User: A binder for this site has to cover exposed hydrophobic side chains where a helix meets a strand, while also satisfying nearby backbone groups and charges. Which side chains suit that mixture? The target is a DUF3168 domain-containing protein from Bacillales, and the binder is a 92-residue minibinder.

Target sequence: MIIQNKLASWNLQKAIYNRLSTDAALNEVIKGVFDNPNKDTPFPYVSIGEDTSTPFETKVTFGENITTVIHAWSRAEDGRREAKEILSLVMQALTKEPLEVEGFKPLQLSFLQSQVITDIDGVTQHGILRIRIYINN

Starting binder sequence: MKAFLDEQFALLAQYAEDPEALRRFEREARRLAEAEEYEEMLRLIDRHYEENFAPLEGSDPDAALNAKYIFIALRYQALREIKWRDEERARQ

Predicted starting complex, target first:
Amino acid sequence: MIIQNKLASWNLQKAIYNRLSTDAALNEVIKGVFDNPNKDTPFPYVSIGEDTSTPFETKVTFGENITTVIHAWSRAEDGRREAKEILSLVMQALTKEPLEVEGFKPLQLSFLQSQVITDIDGVTQHGILRIRIYINN
Amino acid sequence: MKAFLDEQFALLAQYAEDPEALRRFEREARRLAEAEEYEEMLRLIDRHYEENFAPLEGSDPDAALNAKYIFIALRYQALREIKWRDEERARQ
Repeated sequence: MIIQNKLASWNLQKAIYNRLSTDAALNEVIKGVFDNPNKDTPFPYVSIGEDTSTPFETKVTFGENITTVIHAWSRAEDGRREAKEILSLVMQALTKEPLEVEGFKPLQLSFLQSQVITDIDGVTQHGILRIRIYINN
Repeated sequence: MKAFLDEQFALLAQYAEDPEALRRFEREARRLAEAEEYEEMLRLIDRHYEENFAPLEGSDPDAALNAKYIFIALRYQALREIKWRDEERARQ
């Protein structure tokens, strides 16, 4: 029971990681995709949200809605532009063809929100892309 | 499809400079989706973006970017429907 709920979220995270880590256009701009960045992680980079949300709505749908947040991090002089460019490349990478999520059917992908904010250090630009993925068994 | 289109068009309305053009686009997109004419729907999506939202890149780049994401999602959905149709045909 617990394994099945975590399996959908885990396999989705893995599919997103694989797509973003292998997309040529995105990876010409970023240093990498990192699950657990630290102070030594080279800028610019992408990370996928630390916690995968539990399914958002299961009672009224025939599948699961999973909200995923993708983060871009830049310290360039024109960091707001760089962060926006990275988010655009992320969105294109995720939508160039259907994600292959092991054990689950092809997905509907909705855009929800994007923004770029200056981190509390005053120099790091933090891009945020929020999408929702509808996934079936 | 209907719930997806409802959501994406509601978001897109925030950035449309010509609400009547948007309503015409929405009606035609829904008609094409209902008729399962997804290749024509892709052409409509691309044409509408180029004619009505691409110009915002010069005047309101943040609005243009957010609208672009919505057009990408619309394109993705039509492409997925084509892929599913083609996969079903390949089984025959």

Expert: The binder meets the site with its first and fourth helices. All structures here are computer models, and the effects on binding are predicted from them, not measured. Each mutant is compared with the baseline, the best design up to that point.

User: Binder L11, in the first helix, only grazes target F111 and L112. What does L to F at position 11 do?

Expert: Predicted binding is reduced. The ring rests against target L112, but that contact does not explain the decline. Leucine stays.

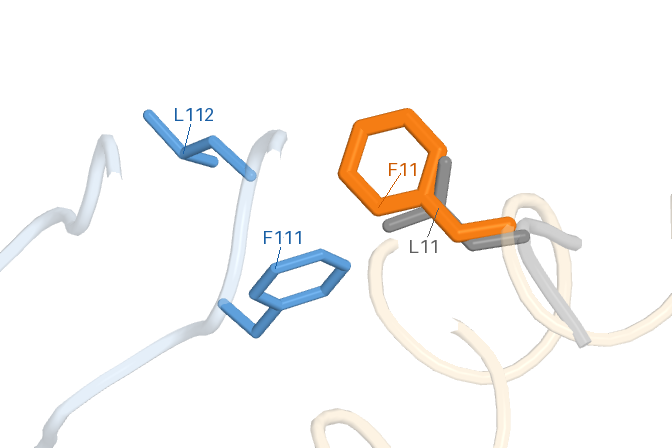
L to F at position 11, with the old side chain in gray, the new one in orange, and target F111 and L112 in blue. Throughout, dashed lines are the polar contacts of just the one model drawn; the text goes by what most predictions agree on, which may be fewer bonds.

User: In the fourth helix, binder Y76 lies against target T95, P98 and L109. What about Y to L at position 76?

Expert: Predicted affinity decreases sharply, and the mutant has no reliably modelled binding position. Leucine probably lacks the reach and flat face needed to span this patch, so tyrosine is kept.

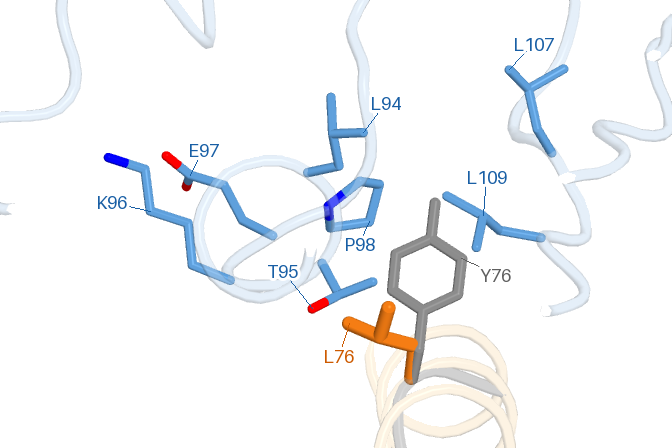
Y to L at position 76, overlaid on the baseline pose near target T95, P98 and L109.

User: Binder L65, also in the fourth helix, touches K84 on the target helix. How does L to Y at position 65 fare?

Expert: It is expected to hurt badly, so leucine remains. The binder can no longer be placed with confidence, perhaps because a long, rigid ring with a polar tip fits poorly beside the target helix.

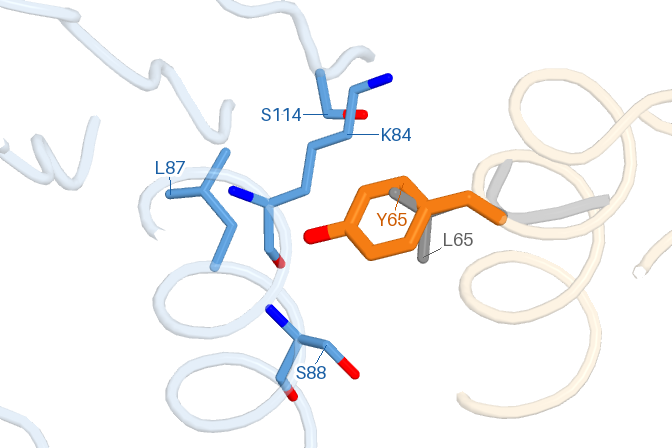
L to Y at position 65, overlaid on the baseline pose near target K84, L87, S88 and S114.

User: Further along, binder I72 sits against target M91 and T95. What follows from I to K at position 72?

Expert: Predicted affinity is lower, and the bound arrangement becomes uncertain. A plausible cause is the cost of partly burying a charge beside methionine. The baseline stands.

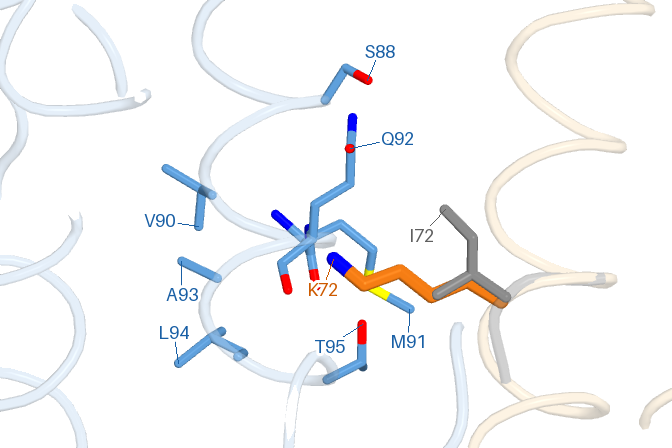
I to K at position 72, superimposed on the baseline pose beside target M91, Q92 and T95.

User: Binder W84, late in the fourth helix, leans on P106 in a target loop. What about W to Y at position 84?

Expert: Predicted binding is essentially unchanged. Tyrosine finds no lasting contact with the target, which suggests that the tryptophan contact contributes little. The mutation is not carried forward.

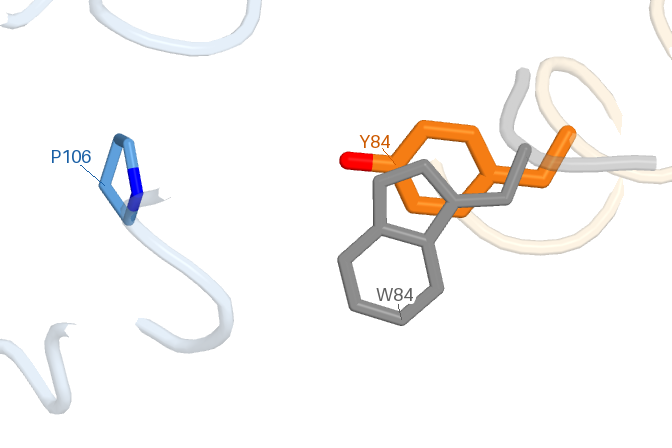
W to Y at position 84, beside target P106.

User: One turn back, binder R80 contacts target P98, L107 and Q108 and hydrogen-bonds to the L107 backbone. What does R to W at position 80 do?

Expert: Predicted affinity stays about level. Tryptophan covers target P98, P106 and L107, while binder Q77 comes against target Q108. The new packing may offset the lost hydrogen bond. Arginine is retained.

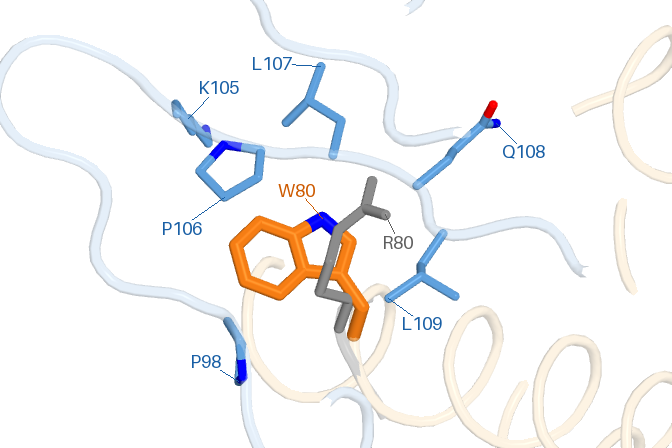
R to W at position 80, with target P98, P106, L107 and Q108.

User: In the baseline, that Q77 on the binder's fourth helix only brushes target Q108. What happens with Q to N at position 77?

Expert: Predicted binding is greatly improved, and N77 enters the baseline. Asparagine settles against target Q108 and hydrogen-bonds to the backbone of L109. Being shorter by a methylene, it probably holds its amide at a better distance from the strand, with less flexibility to lose on binding.

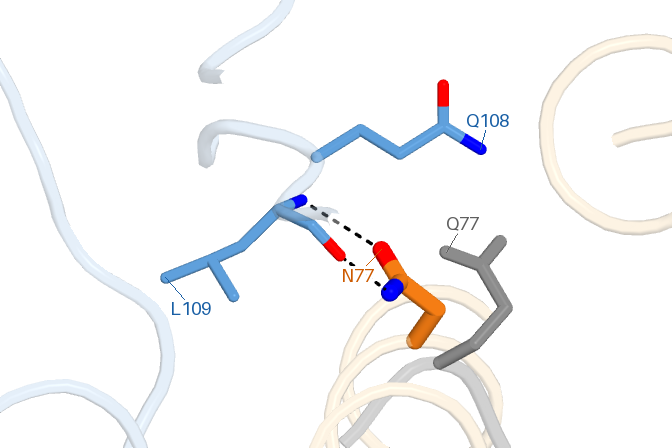
Q to N at position 77, next to target Q108 and L109.

User: Binder Y69, in the fourth helix, touches target S88, M91, F111, S114 and L129 and hydrogen-bonds to the S88 backbone. What about Y to G at position 69?

Expert: There is little change in predicted affinity, so the baseline keeps tyrosine. Glycine hardly reaches target M91 and F111. Binder L65 gains contact with target S114, and binder K68 hydrogen-bonds to target S88. Meanwhile, binder N66 loses its hydrogen bond to target S114, and binder N77 its packing against target Q108. These shifts may roughly cancel.

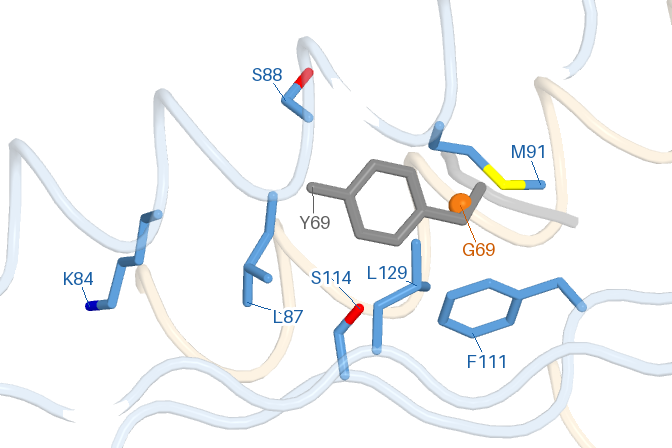
Y to G at position 69, among target S88, M91, F111, S114 and L129.

User: Its binder neighbour I70 rests on target F111. How does I to E at position 70 compare?

Expert: Predicted affinity is much lower. Glutamate still touches target F111, but binder Q8 loses its hydrogen bond to that residue's backbone. A carboxylate against a phenyl ring probably gives up water without compensation and disturbs the neighbouring bond. Isoleucine stays.

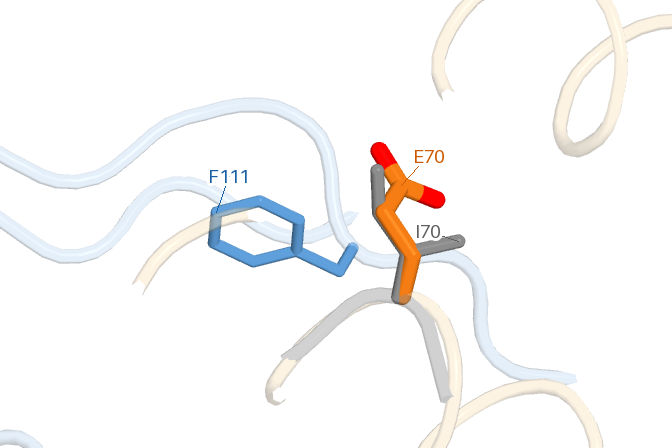
I to E at position 70, beside target F111.

User: In the first helix, binder E7 forms a salt bridge with target R132, hydrogen-bonds to S110 and Y134, and touches L112. What does E to K at position 7 do?

Expert: This mutation is expected to hurt severely and is set aside. Lysine merely skims target L112 and makes none of those polar bonds. The charge reversal likely turns attraction to target R132 into repulsion.

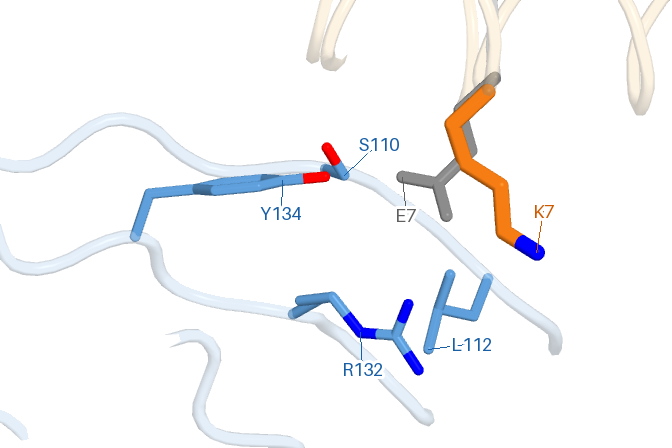
E to K at position 7, with target S110, L112, R132 and Y134.

User: Binder L65 still contacts target K84. What about L to F at position 65?

Expert: Predicted affinity decreases, so leucine is kept. Phenylalanine maintains the contact, and binder Y69 reaches target L87, but binder R80 leaves target Q108. Together with the tyrosine mutant, this suggests that aromatic bulk suits position 65 less well than a branched aliphatic chain.

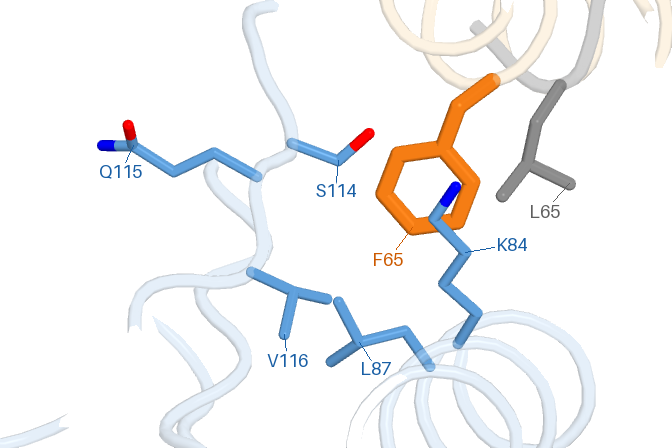
L to F at position 65, near target K84, L87 and S114.

User: With binder I72 lying against target M91 and T95, what comes of I to Y at position 72?

Expert: Predicted affinity is higher, and Y72 joins N77 in the baseline. Tyrosine keeps those contacts and adds packing and a hydrogen bond with target Q92. Binder Y69 gains target L87, although binder E7 loses its bond to target Y134 and binder N66 leaves target F111. An uncharged side chain with a hydroxyl may suit this partly polar stretch of helix.

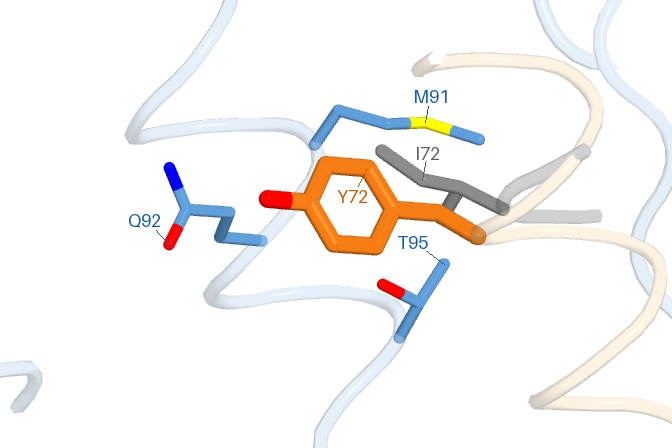
I to Y at position 72, with target M91, Q92 and T95.

User: Binder R80 now touches target P106, L107 and Q108 and hydrogen-bonds to the P106 backbone. What does R to W at position 80 do in this setting?

Expert: Predicted binding is again about the same. Tryptophan spreads over target P98, K105, P106 and L107, and binder Y76 gains a hydrogen bond to the target P106 backbone. The loop seems to accept either arrangement, and arginine remains.

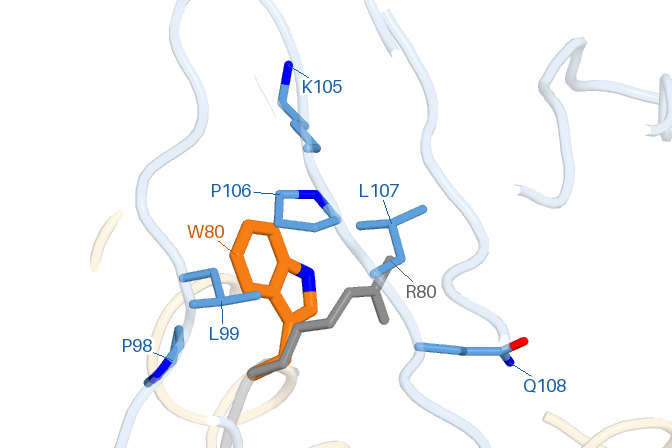
R to W at position 80, near target P98, K105, P106 and L107.

User: Binder Y76 now contacts target T95, E97, P98, L107, Q108 and L109, with hydrogen bonds to the L99 and L107 backbones. What about Y to Q at position 76?

Expert: Predicted binding is reduced, so tyrosine stays. Glutamine holds on to target T95 alone. Binder N66 regains target F111, but binder N77 loses its bond to the target L109 backbone. Like leucine, glutamine apparently cannot replace a ring that covers the loop while presenting a hydroxyl to its backbone.

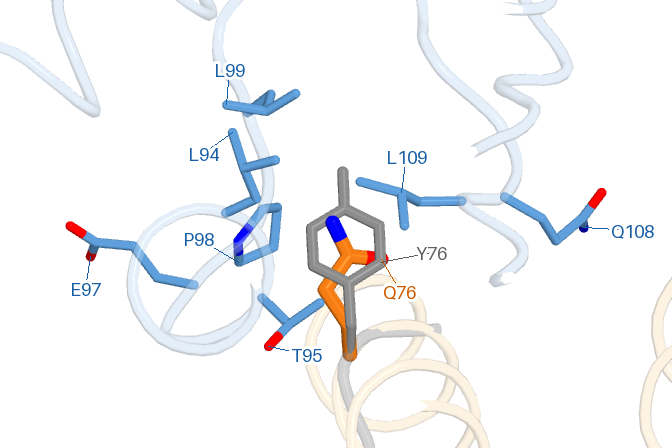
Y to Q at position 76, among target T95, E97, P98, L99 and L109.

User: Binder Q8, in the first helix, lies against target S110 and hydrogen-bonds to the F111 backbone. How does Q to V at position 8 fare?

Expert: Predicted affinity decreases steeply, and no dependable model of the complex emerges. Valine is short and has no polar side-chain group, so losing the bond to the strand is a likely cause. Glutamine is kept.

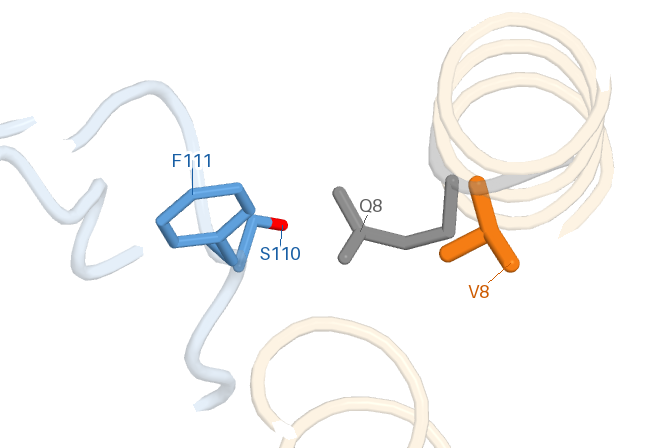
Q to V at position 8, overlaid on the baseline pose beside target S110 and F111.

User: And Q to W at position 8, replacing the same contacts with target S110 and F111?

Expert: It is expected to hurt, and the baseline holds. Tryptophan lies against target Q108 instead. Binder F4 gains target Y134, while binder Y69 loses target L87 and binder R80 loses target Q108. The new packing probably cannot make up for the missing backbone bond.

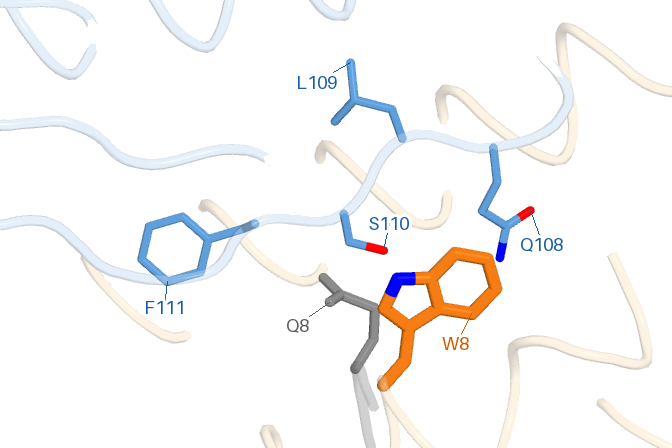
Q to W at position 8, with target Q108, L109, S110 and F111.

User: Binder Y69 currently touches target L87, S88, M91, F111, S114 and L129, and still bonds to the S88 backbone. What does Y to G at position 69 do on this baseline?

Expert: Predicted affinity increases, and G69 is carried forward. Glycine scarcely meets target M91 and F111, but binder L65 gains target L87 and S114, and binder D62 forms a salt bridge with the target's own R80. The same mutation was neutral before binder Y72 was present. With that ring a turn away, removing the bulk at position 69 may let the helix settle better.

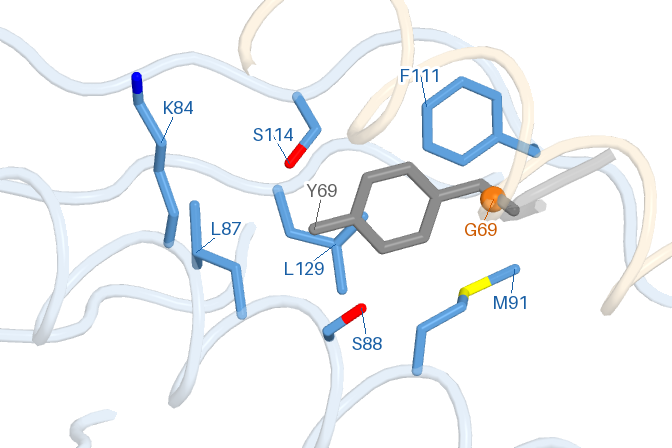
Y to G at position 69, near target L87, S88, M91, F111 and S114.

User: Binder Y72 now rests against target M91, Q92 and T95. What about Y to S at position 72?

Expert: Predicted binding is practically unchanged, and tyrosine is retained. Serine still touches target M91 and T95, and binder R80 gains target L107. With glycine at position 69, the ring at position 72 appears dispensable.

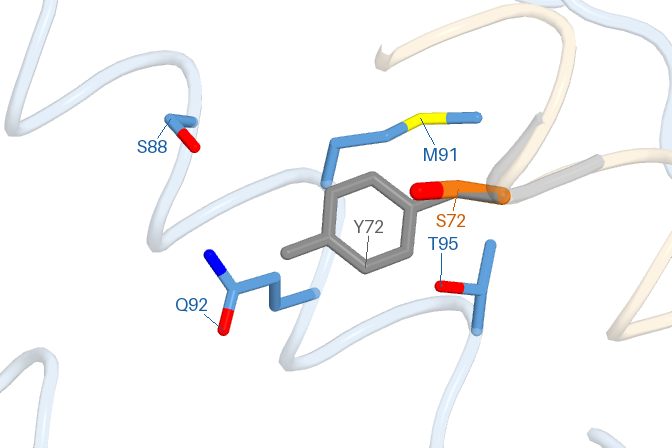
Y to S at position 72, with target S88, M91, Q92 and T95.

User: Which design ranks highest overall?

Expert: It is the one combining Q to N at position 77, I to Y at position 72 and Y to G at position 69. Its predicted affinity is much higher than that of the starting binder, and its interface is modelled with confidence.

Final binder sequence: MKAFLDEQFALLAQYAEDPEALRRFEREARRLAEAEEYEEMLRLIDRHYEENFAPLEGSDPDAALNAKGIFYALRYNALREIKWRDEERARQ

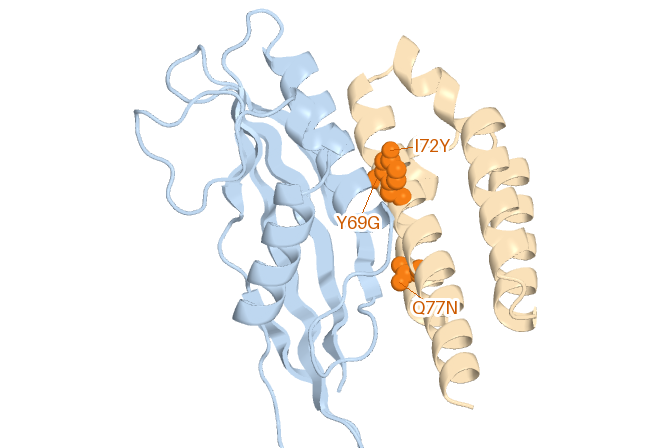
The whole final complex, with the target in pale blue, the binder in pale orange, and side chains that differ from the start as orange spheres.

User: So what does this target want from a binder?

Expert: The predictions favor polar side chains positioned to bond with the target backbone: binder Q8 with target F111, binder N77 with target L109, and binder Y76 with target L99 and L107, its ring covering the loop around P98. They also favor an acidic residue at binder position 7, facing target R132, and aliphatic packing from binder L65 and I70 against target K84 and F111, respectively.

On the binder, tyrosine at position 72 pairs well with glycine at 69, and serine serves about as well at 72 once that glycine is present. Position 80 accepts arginine or tryptophan, and 84 accepts tryptophan or tyrosine. The predictions argue against lysine at 7 or 72, glutamate at 70, aromatic rings at 65, phenylalanine at 11, and replacements at 8 or 76 that give up the hydrogen bonds to the target backbone.